Changing side chains on a minibinder against a peptidase C39-like domain

The target is a peptidase C39-like domain-containing protein from Acidobacteriota, possibly just one domain of it: MPSNINHWVPTEGLGQKTFQQCWYASYRMIYWSLGKNIDSVKTKLETVIDFPEAMKEGLLDNDYMKCATALGFDAWLGKHFNQKRGWSDVGMSDGAEALYAVLKKGPVWVSRKNDSGSFHITVLRGYDDSDGYFVYNNPYPGPKDAVVQRMRSDFYARGITYAAGSVQRSRK

The starting design is a 76-residue helical minibinder: MRKPTDEELEELAREFKEYLERMKGKNPTLEELMEEYNRLIEKREKEGVPPEEMESFLFMTVLYGALAEVEKARRQ

Predicted structure:
């Protein structure tokens, strides 16, 4: 049985500043949780992607791996976690189990694709073993604070974007 | 507190998608989208379904995409 996880990831002052900046806010939340200078997220990323364009229009999934590399994150192919299994009330799906294994070692930057096909990034931070739910920080709506939300682990994993780098976690 | 069933969550998503289909071409405001979102959640809350999971599910599966369309329209 998967045990409880509760990584401290701050929310105050770390909401997304614009609709297009969920990815950036989520990286800043993880950096802060690691005791790193959150301003360095910008300075590291502006050398590897078109950072002004990403801030204006959103981060392209083709850029996920470049960001992960520049920030010192391990990254995974997102379809590894997305399952075409039916909903389960008896525990985790295979995809949720794989995501839990990543989560055990720290907060996770996760790209999820909604039914209309747009991307939203959140920070997976916990697992509540009393009911089998993932706990995550949502940088939306901002602009001031992120909010803590909960979702059944199967639903959370099922929404993960297929692209490489859709799941990222700091190495250290 | 009881959890919503899979069927309750899927019906919630379907109802909001039906609303969005009715609003197609009518350029709903952010406020109108949020009003309908809250109405659907409130309806279920009055029937005894706690709102937290319904809010996160509906937001992540449907609402965020509708908000993206409104935001895109505002920037043009």
């Amino acid at each position: 049985m998967p045990s409880n996880i509760n990584h401290w990831v701050p929310t105050e002052g770390l909401g997304q500043k614009t609709f297009q900046q969920c990815w950036y806010a989520s990286y800043r939340m993880i950096y802060w949780s690691l005791g790193k200078n959150i301003d360095s997220v910008k300075t590291k990323l502006e050398t590897v992607i078109d950072f002004p364009e990403a801030m204006k229009e959103g981060l392209l999934d083709n850029d996920y791996m470049k960001c992960a590399t520049a920030l010192g994150f391990d990254a995974w192919l997102g379809k590894h976690f997305n399952q075409k299994r039916g909903w389960s009330d008896v525990g985790m799906s295979d995809g949720a189990e794989a995501l839990y294994a990543v989560l055990k070692k720290g907060p996770v930057w996760v790209s999820r694709k909604n039914d209309s096909g747009s991307f939203h990034i959140t920070v997976l931070r916990g697992y509540d073993d009393s009911d089998g739910y993932f706990v995550y920080n949502n940088p939306y709506p901002g602009p001031k604070d992120a909010v803590v939300q909960r979702m059944r682990s199967d639903f959370y994993a099922r929404g993960i974007t297929y692209a490489a780098g859709s799941v990222q976690r700091s190495r250290k | 507190m009881r959890k919503p069933t899979d069927e309750e969550l899927e019906e919630l998503a379907r109802e909001f998608k039906e609303y969005l289909e009715r609003m197609k071409g009518k350029n709903p405001t952010l406020e109108e989208l949020m009003e309908e979102y809250n109405r659907l959640i409130e309806k279920r809350e009055k029937e005894g379904v706690p709102p937290e999971e319904m809010e996160s599910f509906l937001f992540m599966t449907v609402l965020y995409g509708a908000l993206a369309e409104v935001e895109k329209a505002r920037r043009q």

The site spans a set of target strands carrying R112, H120, Y133, Y136, N138 and Q149 through R152. Around them are loops with F19, Q20, D115 and Y140, and helices with E57 and F155. The binder meets this surface mainly with its third helix, helped by its N-terminal loop and first helix.

Nothing here is measured: the structures are predictions, and every gain or loss in binding is a computer model's judgment of them. Each design is made from and compared with the reference, meaning the best design so far, which is initially the starting sequence. All the changes are in the binder.

Design 1 is M60I, in the third helix, where the methionine packs against target R112, Y136 and M151. It scores far below the reference, and the model cannot place it on the target with confidence. Isoleucine is also hydrophobic, but it is shorter and branches right next to the backbone, so it probably cannot follow methionine's path into this spot.

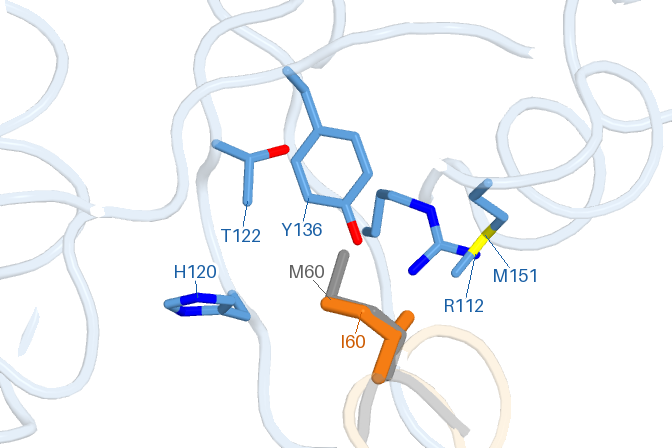
M60I near target R112, Y136 and M151, with the old side chain in gray, the new one in orange and target residues in blue. The close-ups each come from a single predicted structure, whose polar contacts are dashed; the text counts only contacts that most of the models share.

Design 2 combines K3E and D6N. K3, in the N-terminal loop, lies against target D131 and Y133, while D6, in the first helix, forms a salt bridge with target R152. The pair scores below the reference, with no reliable binding geometry. One change puts a negative charge near an aspartate and the other removes the charge facing an arginine, so either could be responsible.

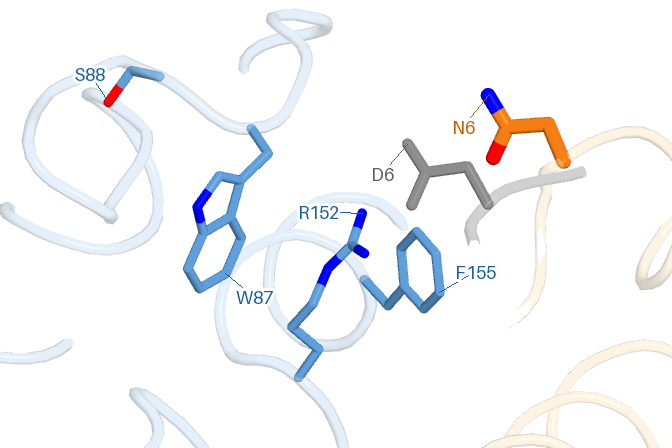
D6N with target R152, F155, W87 and S88.

Design 3 makes Y64F, G65K and L67I along the third helix. Y64 packs against target F19, H120 and Y140, and hydrogen bonds to H120 and the F19 backbone. G65 only grazes target N114, S116 and S118, and L67 rests on F19 and Y140. This one lands far below the reference, and its placement is uncertain. Phenylalanine lacks the hydroxyl that lets tyrosine's side chain hydrogen bond, which is a plausible cost. Lysine may also be too big for the glycine's space, though the three changes cannot be separated.

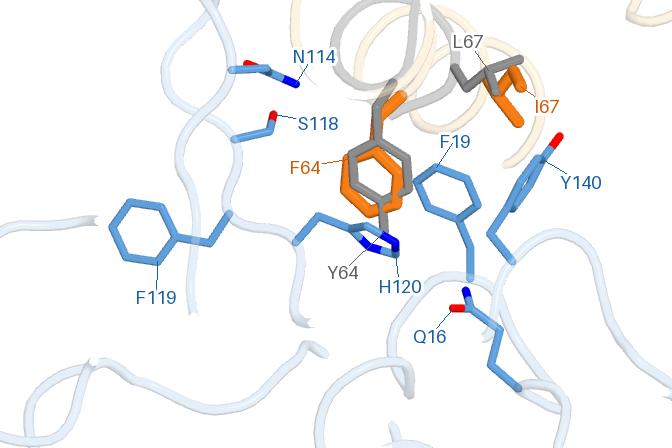
Y64F and L67I among target F19, H120 and Y140.

Design 4 pairs E53M with Y64Q. E53, early in the third helix, packs on and hydrogen bonds to target Y133, and Y64 has the contacts just described. The score falls far below the reference, again without a trustworthy complex. Methionine is a poor hydrogen bond partner, and glutamine has no ring to lay against the target's aromatic residues. Both losses may contribute.

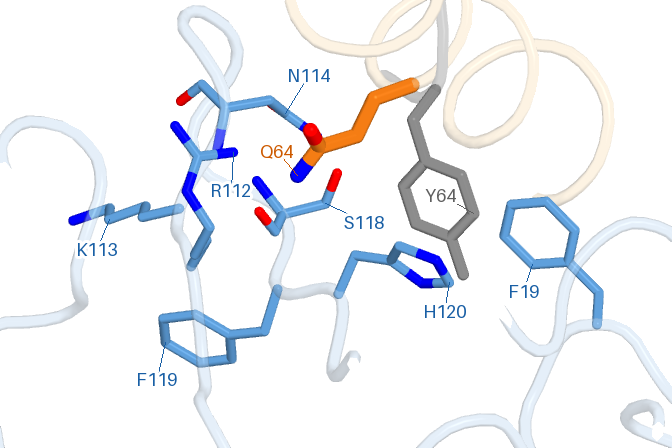
Y64Q laid onto the reference's pose, with target F19, H120 and their neighbors.

Design 5 is R75M, near the end of the third helix, where the arginine forms a salt bridge with target E57. It scores below the reference, and the model is unsure where it sits. Methionine keeps much of the length but none of the charge, which suggests that this edge of the site favors a basic or at least polar tip.

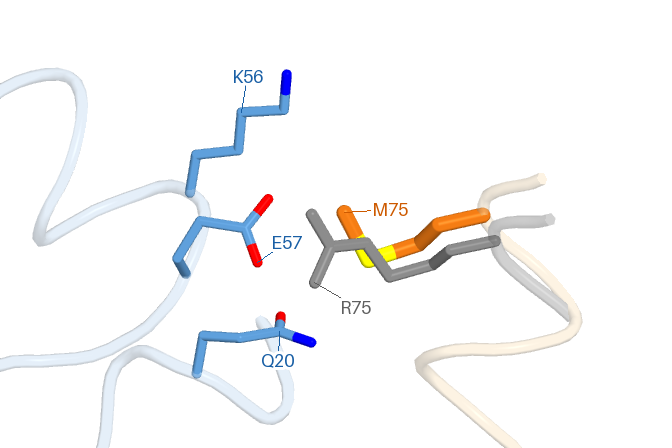
R75M near target E57, K56 and Q20.

Design 6 has E52T and L67I. E52 makes a salt bridge with target R150 at the start of the third helix, and L67 packs on target F19 and Y140. Together they score far below the reference and yield no dependable pose. Threonine cannot replace the charge pair, and both new residues branch at the beta carbon, which helices tend to disfavor.

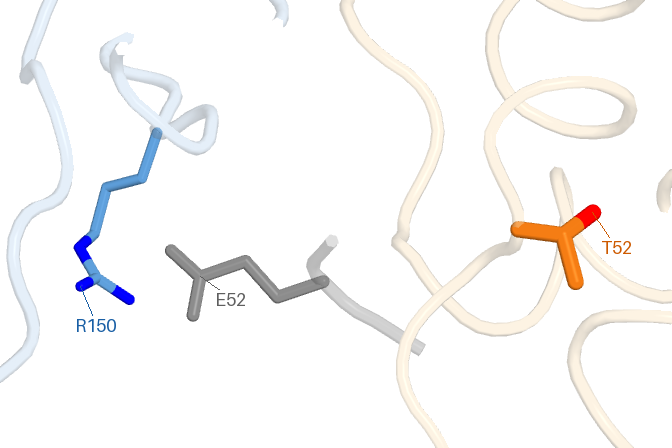
E52T laid onto the reference's pose, with target R150.

Design 7 tries Y64M and A68H. The tyrosine sits against target F19, H120 and Y140, and the alanine, one turn along, also touches F19. The result is below the reference, with the binder's position unresolved. Methionine offers neither tyrosine's ring nor its hydroxyl, and histidine might crowd F19. The blame cannot be assigned to one of them.

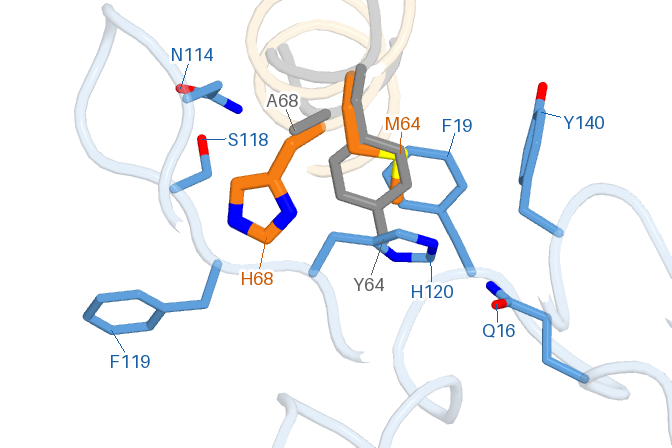
Y64M and A68H beside target F19, H120 and Y140.

Design 8 is M60E, replacing the methionine that packs on target R112, Y136 and M151. It scores above the reference. The glutamate still packs on M151, and it now forms a salt bridge with R112 and hydrogen bonds to target H120 and N138. Nearby, binder T61 gains packing on target D115, and Y64 gains a hydrogen bond to target Q16. The likely lesson is that a spot occupied by a hydrophobic residue can have polar partners going unused. Glutamate, unlike isoleucine, has a slim stem like methionine's, and it ends in a group those partners can bind. This becomes the reference.

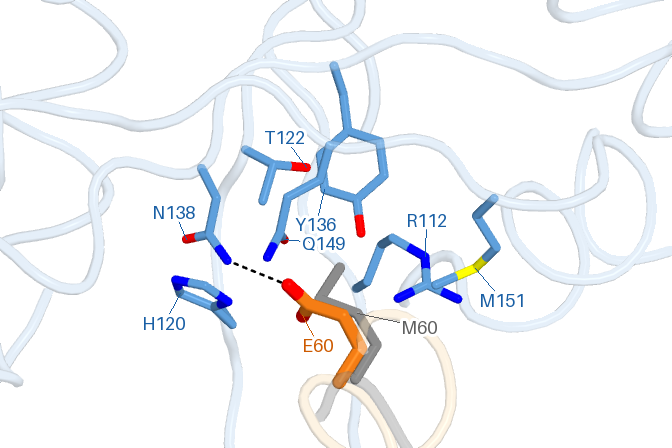
M60E with target R112, H120, N138 and M151.

Design 9 combines E52Q, L67F and A68M. E52 packs on target R150 and pairs with its charge, L67 contacts target F19 and Y140, and A68 contacts F19. The combination comes in far below the reference, and no convincing complex emerges. Losing the salt bridge could explain that, as could enlarging two neighboring side chains against the same phenylalanine.

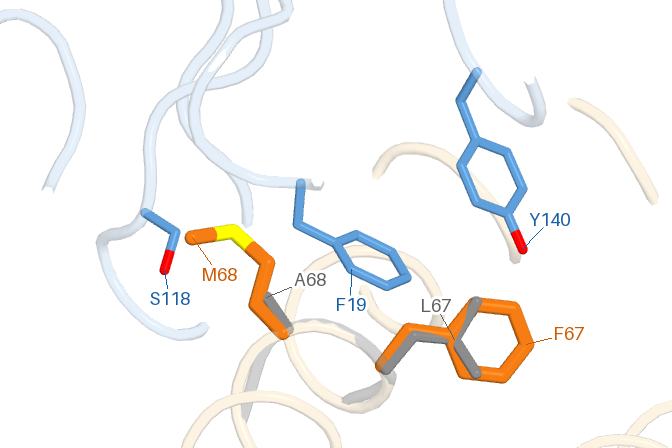
L67F and A68M next to target F19 and Y140.

Design 10 makes E53D and S56T. E53 packs on and hydrogen bonds to target Y133, and binder S56 hydrogen bonds to the backbone of target R150. The pair scores above the reference. D53 keeps both kinds of contact with Y133, while T56 gives up the backbone hydrogen bond and packs on target Q149. Elsewhere, binder K17 stops packing on target D115, and L67 loses touch with Y140. A shorter acid and an added methyl group may seat this end of the helix better, but the contacts do not clearly explain the gain. Both changes go into the reference, on top of M60E.

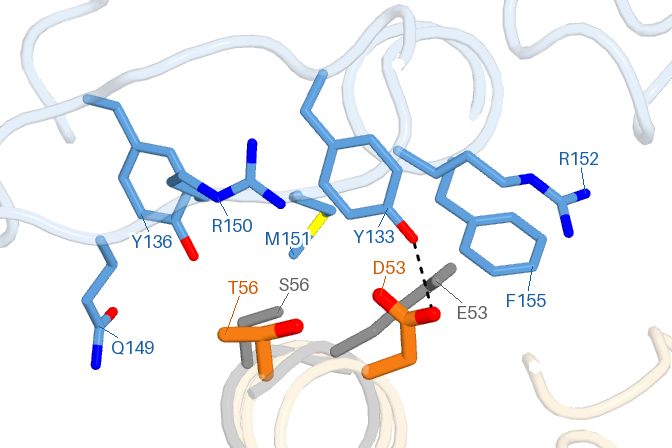
E53D and S56T with target Y133, Q149 and R150.

Design 11 has L9Y, E52D and E71Q. L9, in the first helix, packs on target F155, E52 pairs with target R150, and E71 lies against target F19. Its score is far below the reference. Y9 still packs on F155, and Q71 keeps F19 while adding a hydrogen bond to target Q20. D52, however, makes no consistent contact, and binder K3 now comes close to the like charge of R150. Among smaller shifts, K17 packs on D115 again and T56 touches target M151. My guess is that aspartate is too short to hold R150, although the other changes may share the blame.

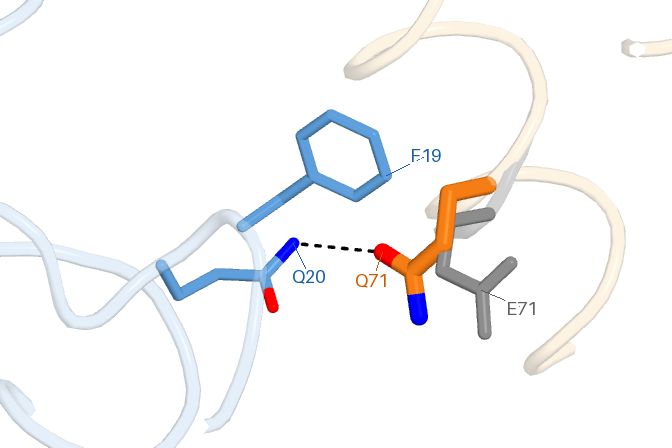
E71Q with target F19 and Q20.

Design 12 is F59W with E60D. F59 packs on target Y140, and E60 engages target R112, H120, N138 and M151. It scores far below the reference and cannot be positioned reliably. Aspartate keeps the charge but may fall short of glutamate's partners, which would fit the result for the short isoleucine here. The bulkier tryptophan could also be at fault.

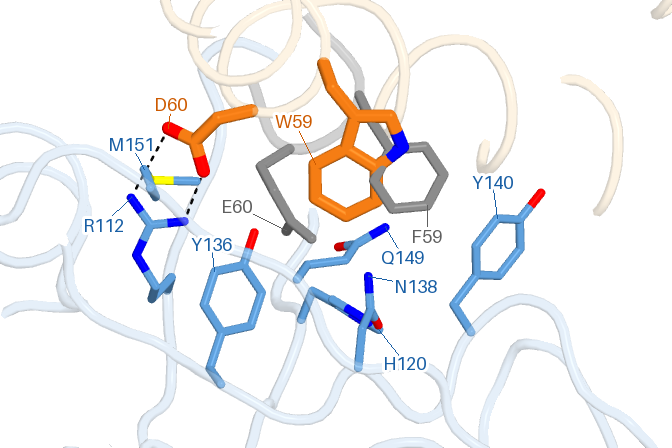
F59W and E60D with target Y140, R112, H120 and N138.

Design 13 is D6E. In the current reference, the aspartate forms a salt bridge with target R152 and packs on F155. The design scores about level with the reference. The glutamate pairs with target R158 instead, so it seems to trade one arginine for another with little net effect. The reference keeps D6.

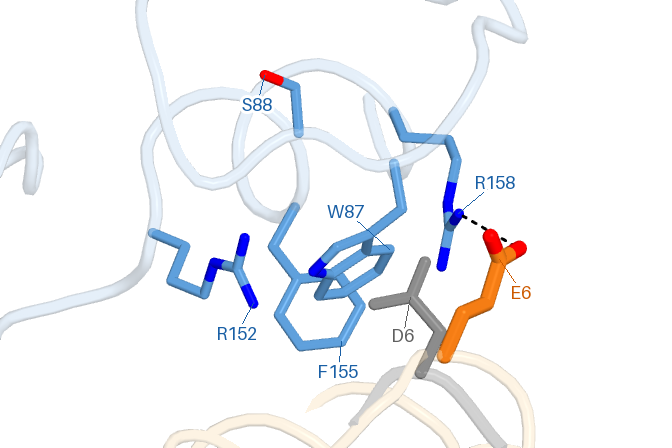
D6E with target R152, F155 and R158.

Design 14 combines P4N, A68E and K72R. P4, in the N-terminal loop, only brushes target R152, A68 packs on target F19, and K72 makes a salt bridge with target E57. This design scores above the reference. N4 hydrogen bonds to R152 through its backbone, and E68 keeps the F19 contact while hydrogen bonding to target Q20. R72 retains the salt bridge, adds a hydrogen bond to the E57 backbone and packs on Q20. There are apparent costs too: E60 loses its salt bridge with R112, and D6 sits near the like charge of target D154. The new hydrogen bonds at both ends of the interface plausibly outweigh these, but no one change can be credited. All three enter the reference.

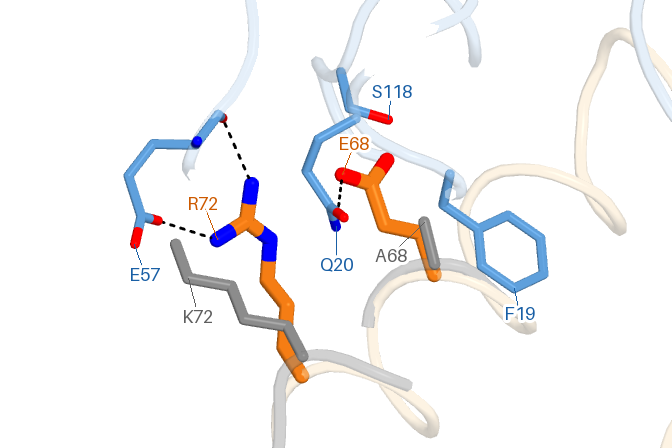
A68E and K72R with target F19, Q20 and E57.

Design 15 pairs D6S with E69D. D6 now forms salt bridges with target R152 and R158 while lying near D154, and E69 makes only glancing contact with target S116. The score drops far below the reference. S6 packs on target W87 and hydrogen bonds to R152, D69 has no lasting contact, and N4 loses its backbone hydrogen bond. Binder E10 picks up R158, and K17 and E52 gain packing on target D115 and R150. Those additions, and the relief from repulsion by D154, apparently do not make up for losing the acid at position 6. Aspartate at 69 may also weaken the helix.

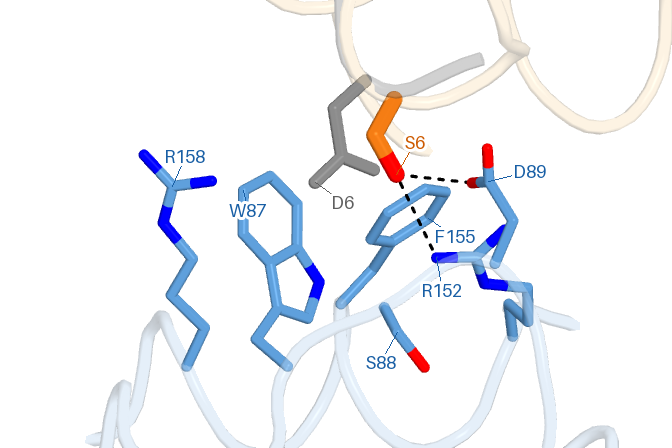
D6S with target W87, R152 and R158.

The best design overall is therefore design 14, which carries P4N, E53D, S56T, M60E, A68E and K72R. It scores far above the start, and its predicted interface is confident: MRKNTDEELEELAREFKEYLERMKGKNPTLEELMEEYNRLIEKREKEGVPPEDMETFLFETVLYGALEEVERARRQ

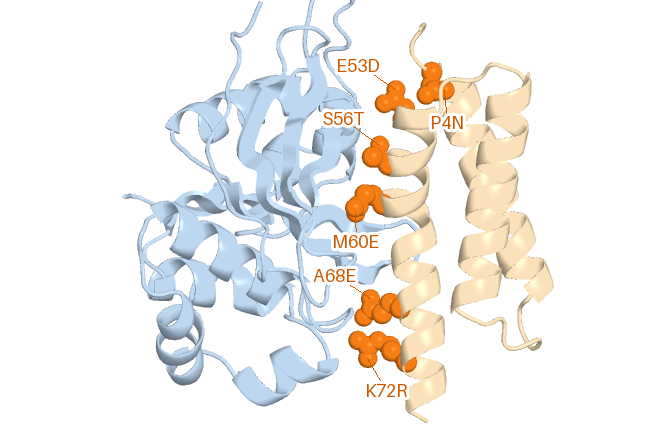
The whole final complex, with the target in pale blue, the binder in pale orange and side chains that differ from the start as orange spheres.

For this target, the predictions favor a helix with aromatic packing and polar side chains of the right reach. At its center, binder position 60 does best as glutamate, hydrogen bonding to target H120 and N138 while packing on M151. This is the only gain traced to a single change. Y64 lies against target F19, H120 and Y140, and every design replacing it scores lower, though always with other changes present. Binder F59 and L67 extend the packing on Y140 and F19, while L9 and F57 cover target F155.

Around that center, the predictions favor matching charges. That means glutamate at binder position 52 for target R150, an acid of either length at 6 for R152 or R158, and K17 for D115. D53 and T56 do well together, with the aspartate on target Y133. At the far end, the favored set is E68, E71 and R72 around target F19, Q20 and E57, plus R75, which in the final model hydrogen bonds to the backbone of target K56.

The clearest changes to avoid are isoleucine at 60 and methionine at 75, since each lowers predicted binding on its own. On the weaker evidence of combined changes, also avoid shortening the glutamates at 52 and 60, neutralizing position 6 or 52, and replacing Y64 or L67.